# Nanobody edits at a mixed-polarity site on a DUF488 protein

The site on this DUF488 family protein from Acinetobacter posed a problem of mixed chemistry. Leucines and tryptophans lay among acidic, basic and amide side chains, spread over helices, loops and a strand. A binder had to cover nonpolar surface without stranding polar groups away from water.

All structures and binding effects here were computed, not measured.

Target sequence: MQIQIKRAYSPVTAEDGLRILVDRLWPRGIKKQDAKIDLWPKEITPSTVLRQSYHQDLIGWEEFRAKYLLELMQHPETLAELRRLGQQNNISLITAAKNTSQNHAVVLKHYLEHPEEENT

Starting nanobody (VHH): QWQLVESGGGLVQAGGSLRLSCTASGFSSSSYIMGWYRQTAGNEREWVAFIKPDGGTNYADSVKGRFTISRDNAKNTVYLQMNSLKPEDTAVYYCATYELDSVLKKSWGQGTPVTVSS

Structure prediction before any mutation:
């Protein structure tokens, strides 16, 4: 499974494979035709309430991560399909998040890569 | 309503060629990922190839160098050119597309059977 994370503002390359937008909101300043987004599965992006709580410093990273994992657990079929696509293609998870090491896309990437950690 | 209709399947000897067609209606196929899948009895559908709106293509390892996916936007049709066919390529071939905002809402055709005899 070949999954990478890319900032929405980084250049598009052929190595990106399927470009999957994982932000709930469209990245500012990028036209749809330029972004080359192939899929936008909004249901597996952090909820608006969760994203705002973290952005406003009402919760810290560990609480955000834990709550986002609970949200992901509500969409097992979507995650299974994303994993199947990742077995067939290179996948780039696209996000506008500024912190490249501590963001929701990192959480999602890990969850996609470790299906054994899902509750059955 | 979105519809996909496959055609071009049939019986061919090993080493032969076939060209499959997938004609879309109800939407413009040039705006979406279009793909070919195949299925043998008792197995899940296997991905074969994608073509993206920007023209980028990708292939399963088992068909690289033998199969070519292409698109004719004027006919709203996607093709799969299958060369150097092997008995292992025997399957029902399906055309499919994803909607942008749901990986679960695929539109599928009815399938076109391909048999490769030895």
């Amino acid at each position: 499974m070949q999954i990478q994370i890319k900032r929405a503002y980084s250049p598009v390359t052929a190595e990106d494979g399927l470009r999957i937008l994982v932000d709930r909101l469209w990245p500012r300043g990028i036209k749809k035709q330029d972004a080359k987004i192939d899929l936008w599965p909004k249901e597996i992006t952090p909820s608006t309430v969760l994203r705002q709580s973290y952005h406003q410093d009402l919760i810290g990273w560990e609480e955000f991560r834990a709550k986002y994992l609970l949200e992901l657990m509500q969409h097992p079929e979507t995650l299974a399909e994303l994993r199947r696509l990742g077995q067939q293609n290179n996948i780039s998870l696209i996000t506008a998040a500024k912190n490249t090491s501590q963001n929701h896309a990192v959480v999602l990437k890990h969850y996609l890569e470790h299906p054994e950690e899902e509750n059955t | 309503q979105w519809q996909l209709v496959e055609s071009g399947g049939g019986l061919v000897q090993a080493g032969g060629s076939l060209r499959l067609s997938c004609t879309a209606s109800g939407f413009s196929s040039s705006s979406y990922i279009m793909g070919w899948y195949r299925q043998t009895a008792g197995n899940e559908r296997e991905w074969v190839a994608f073509i993206k709106p920007d023209g980028g293509t990708n292939y399963a390892d088992s068909v690289k160098g033998r199969f070519t996916i292409s698109r004719d936007n004027a006919k709203n049709t996607v093709y799969l050119q299958m060369n150097s066919l092997k008995p292992e390529d025997t399957a029902v071939y399906y055309c499919a597309t994803y909607e942008l905002d749901s990986v679960l809402k695929k539109s599928w055709g009815q399938g076109t059977p391909v048999t490769v005899s030895s």

Numbering ran sequentially along each chain, without an antibody scheme. Each round edited the reference, meaning the best design so far, initially the starting nanobody.

## Round 1: Asn58→Tyr, Leu104→Gly

Asn58→Tyr with Leu104→Gly greatly weakened predicted binding. In the reference, CDR2's Asn58 hydrogen-bonded to target Asn89, and CDR3's Leu104 rested on target Glu77 and Thr78. The variant could not be placed reliably. Glycine may have cost packing and loosened the loop, or tyrosine may have been too bulky.

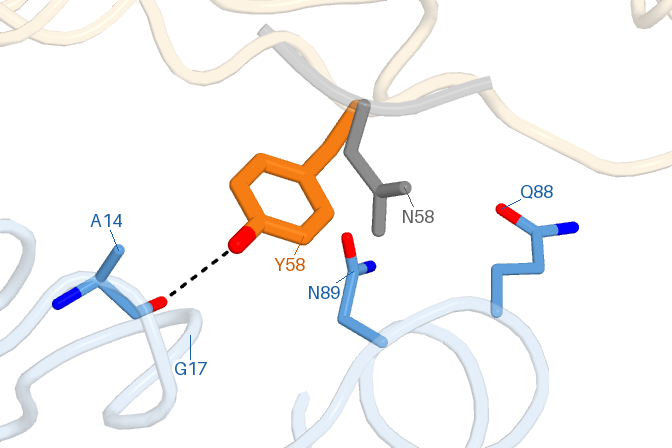
Asn58→Tyr near target Gly17, Gln88 and Asn89, with the old side chain gray, the new one orange and target residues blue. Here and below, any dashes link polar atoms that lie close in one sampled model; a bond that most other predictions lack is treated as absent in the text.

## Round 2: Asn58→Leu

The Asn58→Leu variant was a keeper, predicted to bind better. Leucine gave up the hydrogen bond to target Asn89 and settled against target Gly17 and Leu18, while binder Asp54 gained contact with target Lys36. Covering nonpolar surface was probably worth more than a hydrogen bond that competed with water. This became the reference.

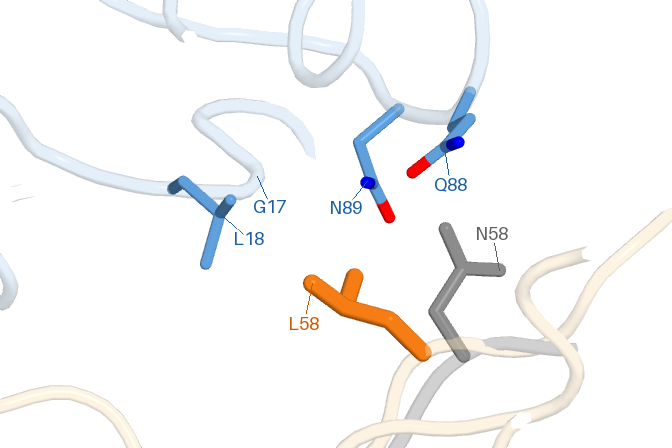
Asn58→Leu with target Gly17, Leu18, Gln88 and Asn89.

## Round 3: Lys52→Arg

Tried Lys52→Arg; binding dropped, per the model. Both residues at this CDR2 position formed a salt bridge with target Asp38 and a hydrogen bond to the backbone of target Gly17. Elsewhere, binder Ile33 lost target Leu39, binder Val103 reached target Leu82, and binder Asp54 traded packing for a salt bridge with target Lys36. These mixed shifts did not clearly explain the drop.

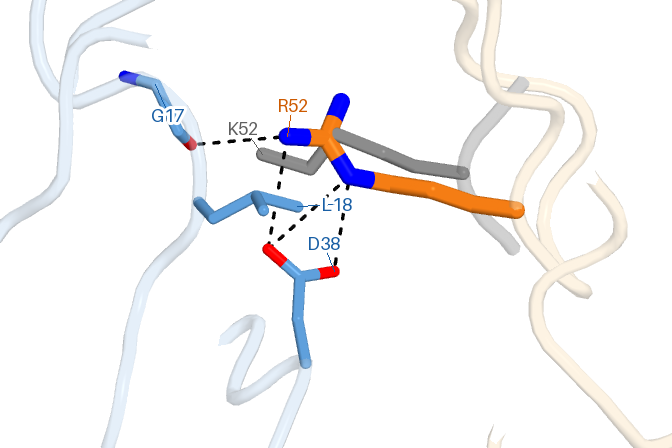
Lys52→Arg beside target Gly17, Leu18 and Asp38.

## Round 4: Ile33→Met, Lys52→Arg

The short version for Ile33→Met with Lys52→Arg: likely better binding. In CDR1, Met33 stayed on target Asp38 and exchanged target Leu39 for Leu18, while Arg52 kept lysine's contacts. The framework also engaged: Glu44 formed a salt bridge with target Arg84, Glu46 met target Gln88, and Trp47 hydrogen-bonded to the backbone of target Leu85.

Since arginine alone had fared worse, the gain pointed to methionine, whose longer, unbranched chain may have reached target Leu18 more easily. Both edits entered the reference.

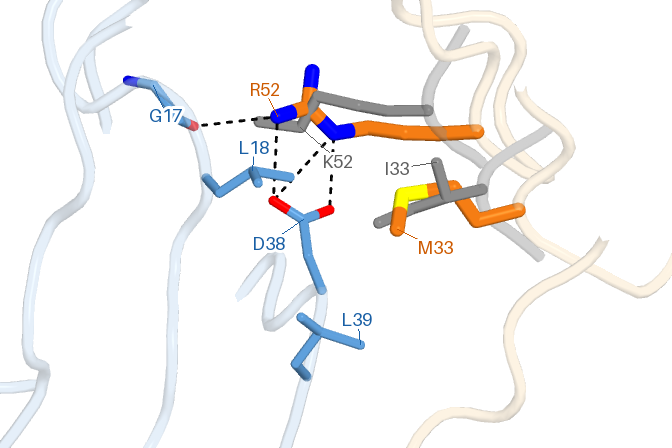
Ile33→Met and Lys52→Arg with target Gly17, Leu18, Asp38 and Leu39.

## Round 5: Arg52→Lys, Tyr59→Phe

Relative to the reference, Arg52→Lys with Tyr59→Phe probably bound far worse. Lys52 retained arginine's partners, but CDR2 position 59 lost its backbone hydrogen bond to target Asn89. Binder Glu46 and Trp47 also let go of target Gln88 and Leu85, respectively. That edge of the interface may have shifted, though neither edit could be singled out.

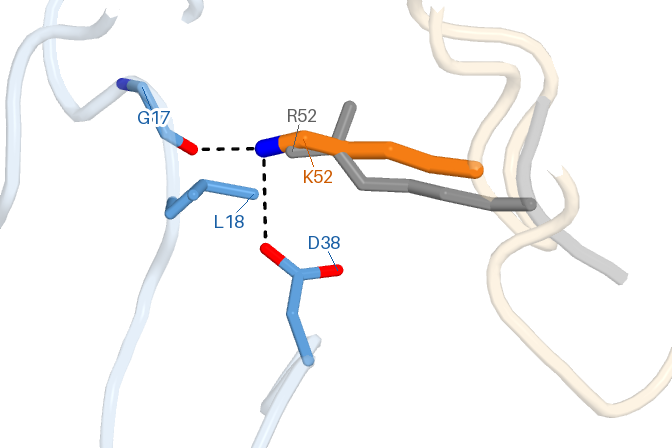
Arg52→Lys beside target Gly17, Leu18 and Asp38.

## Round 6: Tyr98→Asn, Leu100→Phe

Tyr98→Asn with Leu100→Phe improved predicted binding. In CDR3, Tyr98 had touched target Leu39 and hydrogen-bonded to target Glu81, whereas Asn98 had no lasting partner. Phe100 kept the backbone-to-backbone hydrogen bond with target Trp40 and the packing against target Ile37 and Trp40. It left target Leu39 but added Trp26, Lys32 and Asp38.

The broad ring plausibly suited this aromatic and aliphatic patch, although neither edit was tested alone. Both were carried forward.

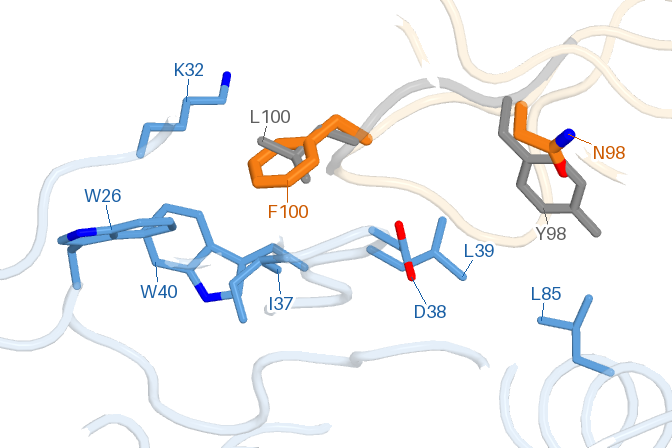
Tyr98→Asn and Leu100→Phe with target Trp26, Lys32, Ile37, Asp38, Leu39 and Trp40.

## Round 7: Arg52→Lys, Leu58→Asn

The Arg52→Lys, Leu58→Asn variant was dropped, with far worse computed binding. Lys52 preserved the same contacts, while Asn58 left target Gly17 and Leu18 for hydrogen bonds to target Asn89 and the Gln88 backbone. The salt bridge from binder Glu44 to target Arg84 disappeared. As round 2 had suggested, polar bonds seemed a poor substitute for leucine's packing.

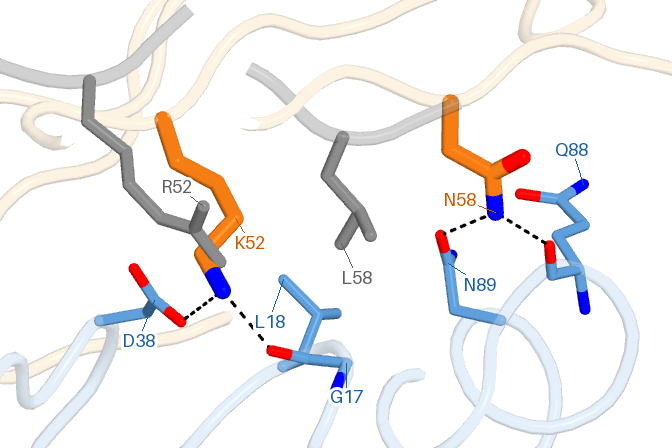
Arg52→Lys and Leu58→Asn with target Gly17, Leu18, Asp38, Gln88 and Asn89.

## Round 8: Met33→Ile

Tried Met33→Ile; modelled binding fell sharply. Isoleucine still met target Asp38 but no longer reached target Leu18, and binder Glu46 and Asp61 lost interactions with target Gln88. This single edit isolated methionine's value, which probably lay in its reach to the strand.

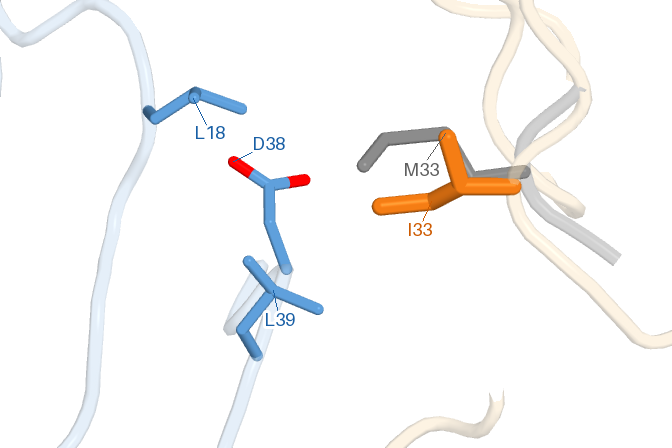
Met33→Ile near target Leu18, Asp38 and Leu39.

## Round 9: Arg52→Asn, Tyr59→Arg

The short version for Arg52→Asn with Tyr59→Arg: likely much worse binding. No dependable pose emerged. Short, neutral asparagine could not have reproduced the salt bridge to target Asp38, though a new charge at binder position 59, near target Asn89, may also have contributed.

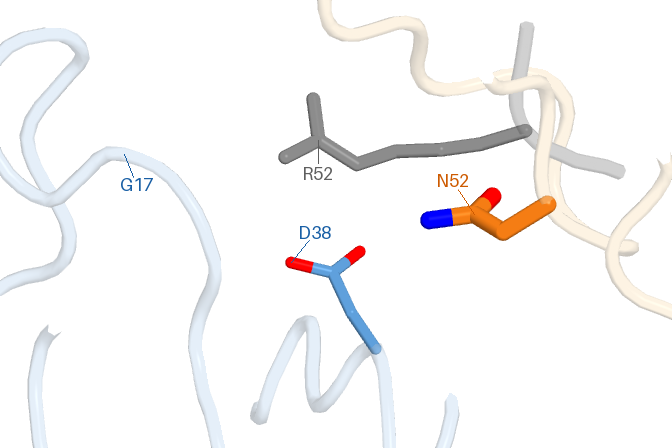
Arg52→Asn with target Gly17 and Asp38.

## Round 10: Phe50→Met, Asp54→Ile

Against the reference, Phe50→Met with Asp54→Ile probably bound much worse. In CDR2, Phe50 had spanned target Leu18 and Leu85, but methionine held only Leu18. Ile54 merely grazed target Lys36, where aspartate had made a salt bridge. Binder Trp47 and Tyr59 lost hydrogen bonds too. Either reduced nonpolar cover or the missing charge pair could have mattered.

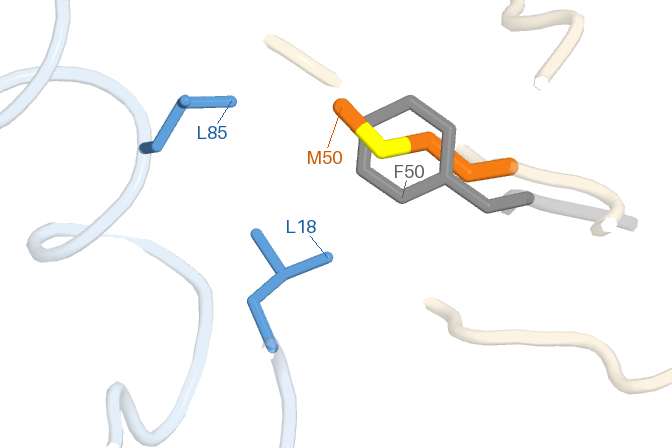
Phe50→Met with target Leu18 and Leu85.

## Round 11: Tyr59→Leu, Val103→Leu

Tyr59→Leu with Val103→Leu had essentially no effect on predicted binding. Leu59 kept the hydrogen bond to target Asn89, which used the binder's backbone and so needed no ring. In CDR3, Leu103 retained valine's contacts with target Leu39, Pro41, Thr78 and Glu81, and added Leu82. The extra packing brought no evident net benefit, and the reference stood.

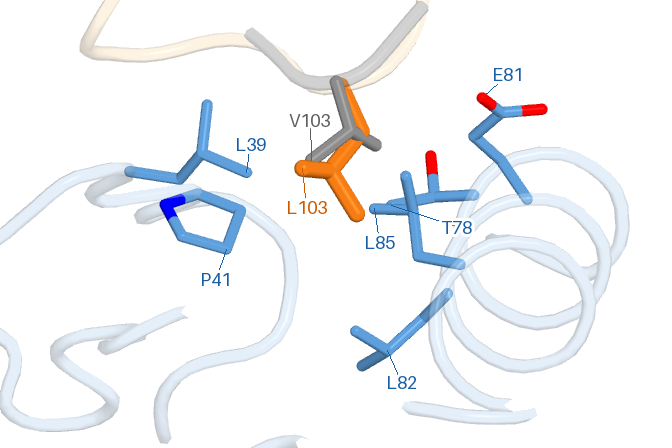
Val103→Leu among target Leu39, Pro41, Thr78, Glu81 and Leu82.

## Round 12: Leu58→Asn, Phe100→Leu

The Leu58→Asn, Phe100→Leu variant was set aside, predicted to bind far worse. Leu100 only brushed target Trp40, losing the ring's broad packing and the backbone hydrogen bond. Asn58 found hydrogen bonds to target Asp38 and the Gly17 backbone, but binder Met33 lost target Leu18 and Asp38. The new bonds apparently did not repay the lost packing.

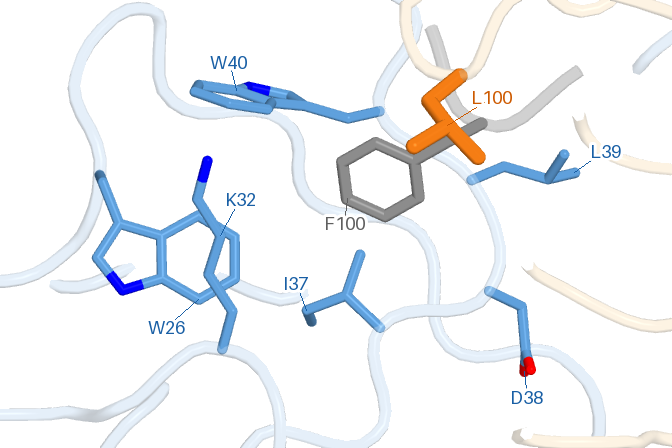
Phe100→Leu with target Trp26, Lys32, Ile37 and Trp40.

## Round 13: Phe50→Tyr, Arg52→Tyr

Tried Phe50→Tyr with Arg52→Tyr; binding dropped steeply, per the model. The complex was too uncertain for its contacts to be read. Tyr50 may have pushed a hydroxyl against target Leu18 and Leu85, while Tyr52 lacked the charge to pair with target Asp38.

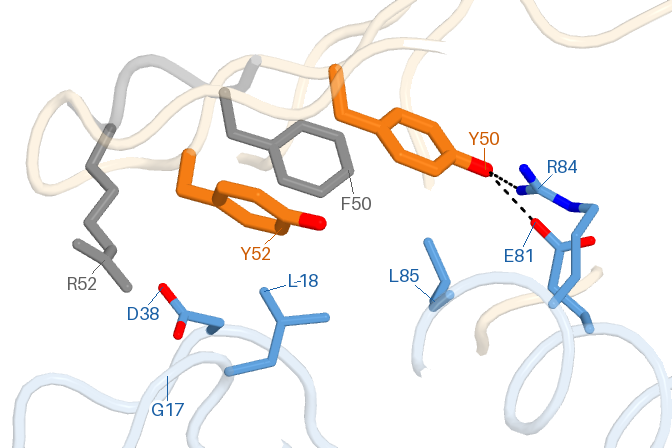
Phe50→Tyr and Arg52→Tyr with target Gly17, Leu18, Asp38 and Leu85.

## Round 14: Phe50→Val, Tyr59→His

In short, Phe50→Val with Tyr59→His likely gave far worse binding. His59 kept the backbone hydrogen bond to target Asn89, whereas Val50 lost target Leu85 and scarcely reached target Leu18. Valine was probably too small to span the two leucines, although a cost from histidine could not be excluded.

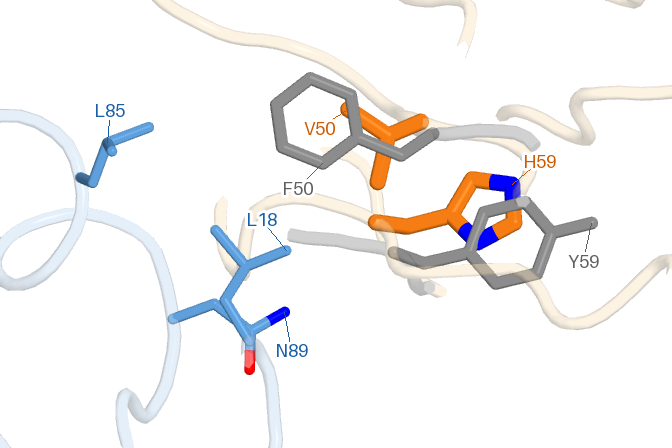
Phe50→Val and Tyr59→His with target Leu18, Leu85 and Asn89.

## Round 15: Leu58→Thr, Phe100→Asp

Relative to the reference, Leu58→Thr with Phe100→Asp probably bound far worse. Thr58 stayed on target Leu18 and hydrogen-bonded to target Asp38, but Asp100 kept none of phenylalanine's contacts. Binder Arg52 also came near the like-charged target Lys36. A small carboxylate seemed ill suited to a patch with tryptophans and an acid of its own.

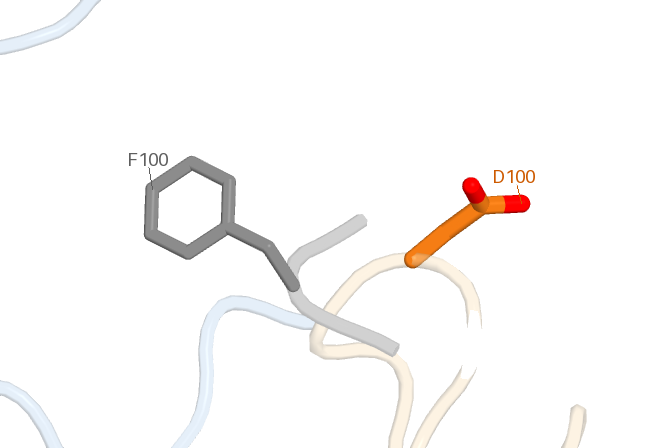
Phe100→Asp, with the old binder laid onto the new pose and no target residue close enough to draw.

## Round 16: Asn98→Tyr, Leu104→Ile

Asn98→Tyr with Leu104→Ile weakened predicted binding. Tyr98 regained target Leu39 without its earlier hydrogen bond to target Glu81. Ile104 held target Glu77 but lost Thr78 and Glu81, and binder Lys106 lost its salt bridge to that same Glu81. Isoleucine's branching may have fitted the helix less well, or tyrosine may have shifted the loop.

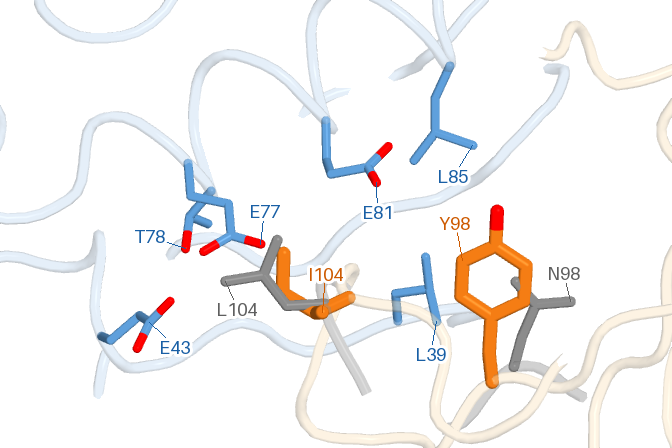
Asn98→Tyr and Leu104→Ile with target Leu39, Glu77, Thr78 and Glu81.

## Round 17: Arg52→Leu, Val103→Ala

The Arg52→Leu, Val103→Ala variant was discarded, expected to bind much worse. It gave no trustworthy binding geometry. Leucine could not supply arginine's polar bonds to target Gly17 and Asp38, and alanine presumably underfilled the space between target Leu39, Pro41 and the neighbouring helix.

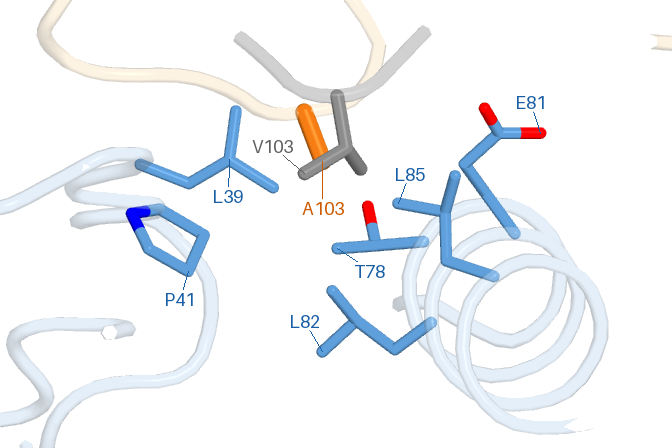
Val103→Ala among target Leu39, Pro41, Thr78 and Glu81.

## Round 18: Leu58→Phe

Tried Leu58→Phe; computed binding fell a long way. Like leucine, the ring lay against target Gly17 and Leu18, but binder Glu46 lost target Gln88 and binder Trp47 lost its hydrogen bond to target Leu85. The added bulk may have displaced the adjacent framework.

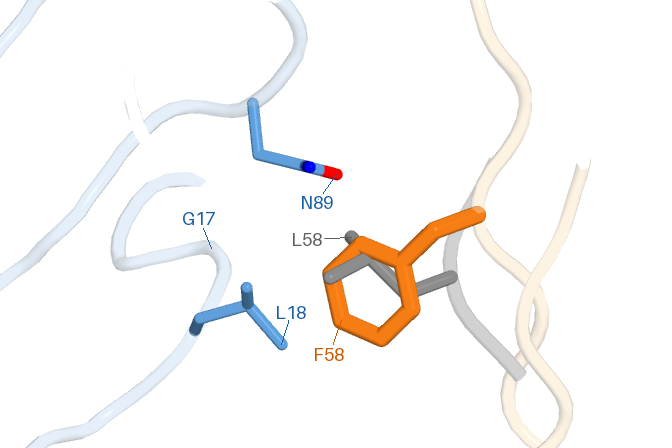
Leu58→Phe with target Gly17, Leu18 and Asn89.

## The best design

The round 6 variant ranked highest, with far better predicted binding than the start. It carried Ile33→Met, Lys52→Arg, Asn58→Leu, Tyr98→Asn and Leu100→Phe.

Final sequence: QWQLVESGGGLVQAGGSLRLSCTASGFSSSSYMMGWYRQTAGNEREWVAFIRPDGGTLYADSVKGRFTISRDNAKNTVYLQMNSLKPEDTAVYYCATNEFDSVLKKSWGQGTPVTVSS

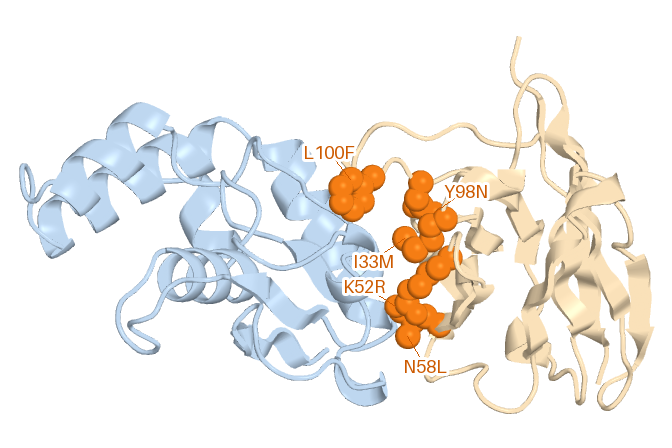
The final complex, target pale blue and binder pale orange, with side chains that differ from the start as orange spheres.

## What this target wants

The predictions favored well-sized nonpolar side chains around target Leu18: methionine at binder position 33, leucine at 58, and phenylalanine at 50 reaching across to target Leu85. Single edits supported the first two, while the case for Phe50 rested on paired edits.

In CDR3, the favored design placed an aromatic ring at 100 against target Trp26 and Trp40, with aliphatic residues at 103 and 104 along the helix. Position 98 needed no steady contact, and Leu59 and Leu103 were tolerated together.

The predictions also favored a positive charge at binder position 52, facing target Asp38, though arginine was never shown to beat lysine by itself. Binder Glu44, Asp54 and Lys106 paired with target Arg84, Lys36 and Glu81, respectively, while framework Glu46 and Trp47 held the target helix around Leu85 and Gln88.

The choices to avoid, according to the predictions, were isoleucine at 33 and asparagine or an aromatic ring at 58. Paired edits also cautioned against an uncharged residue at 52, a smaller or more polar one at 50 or 100, and shrinking 103 or 104.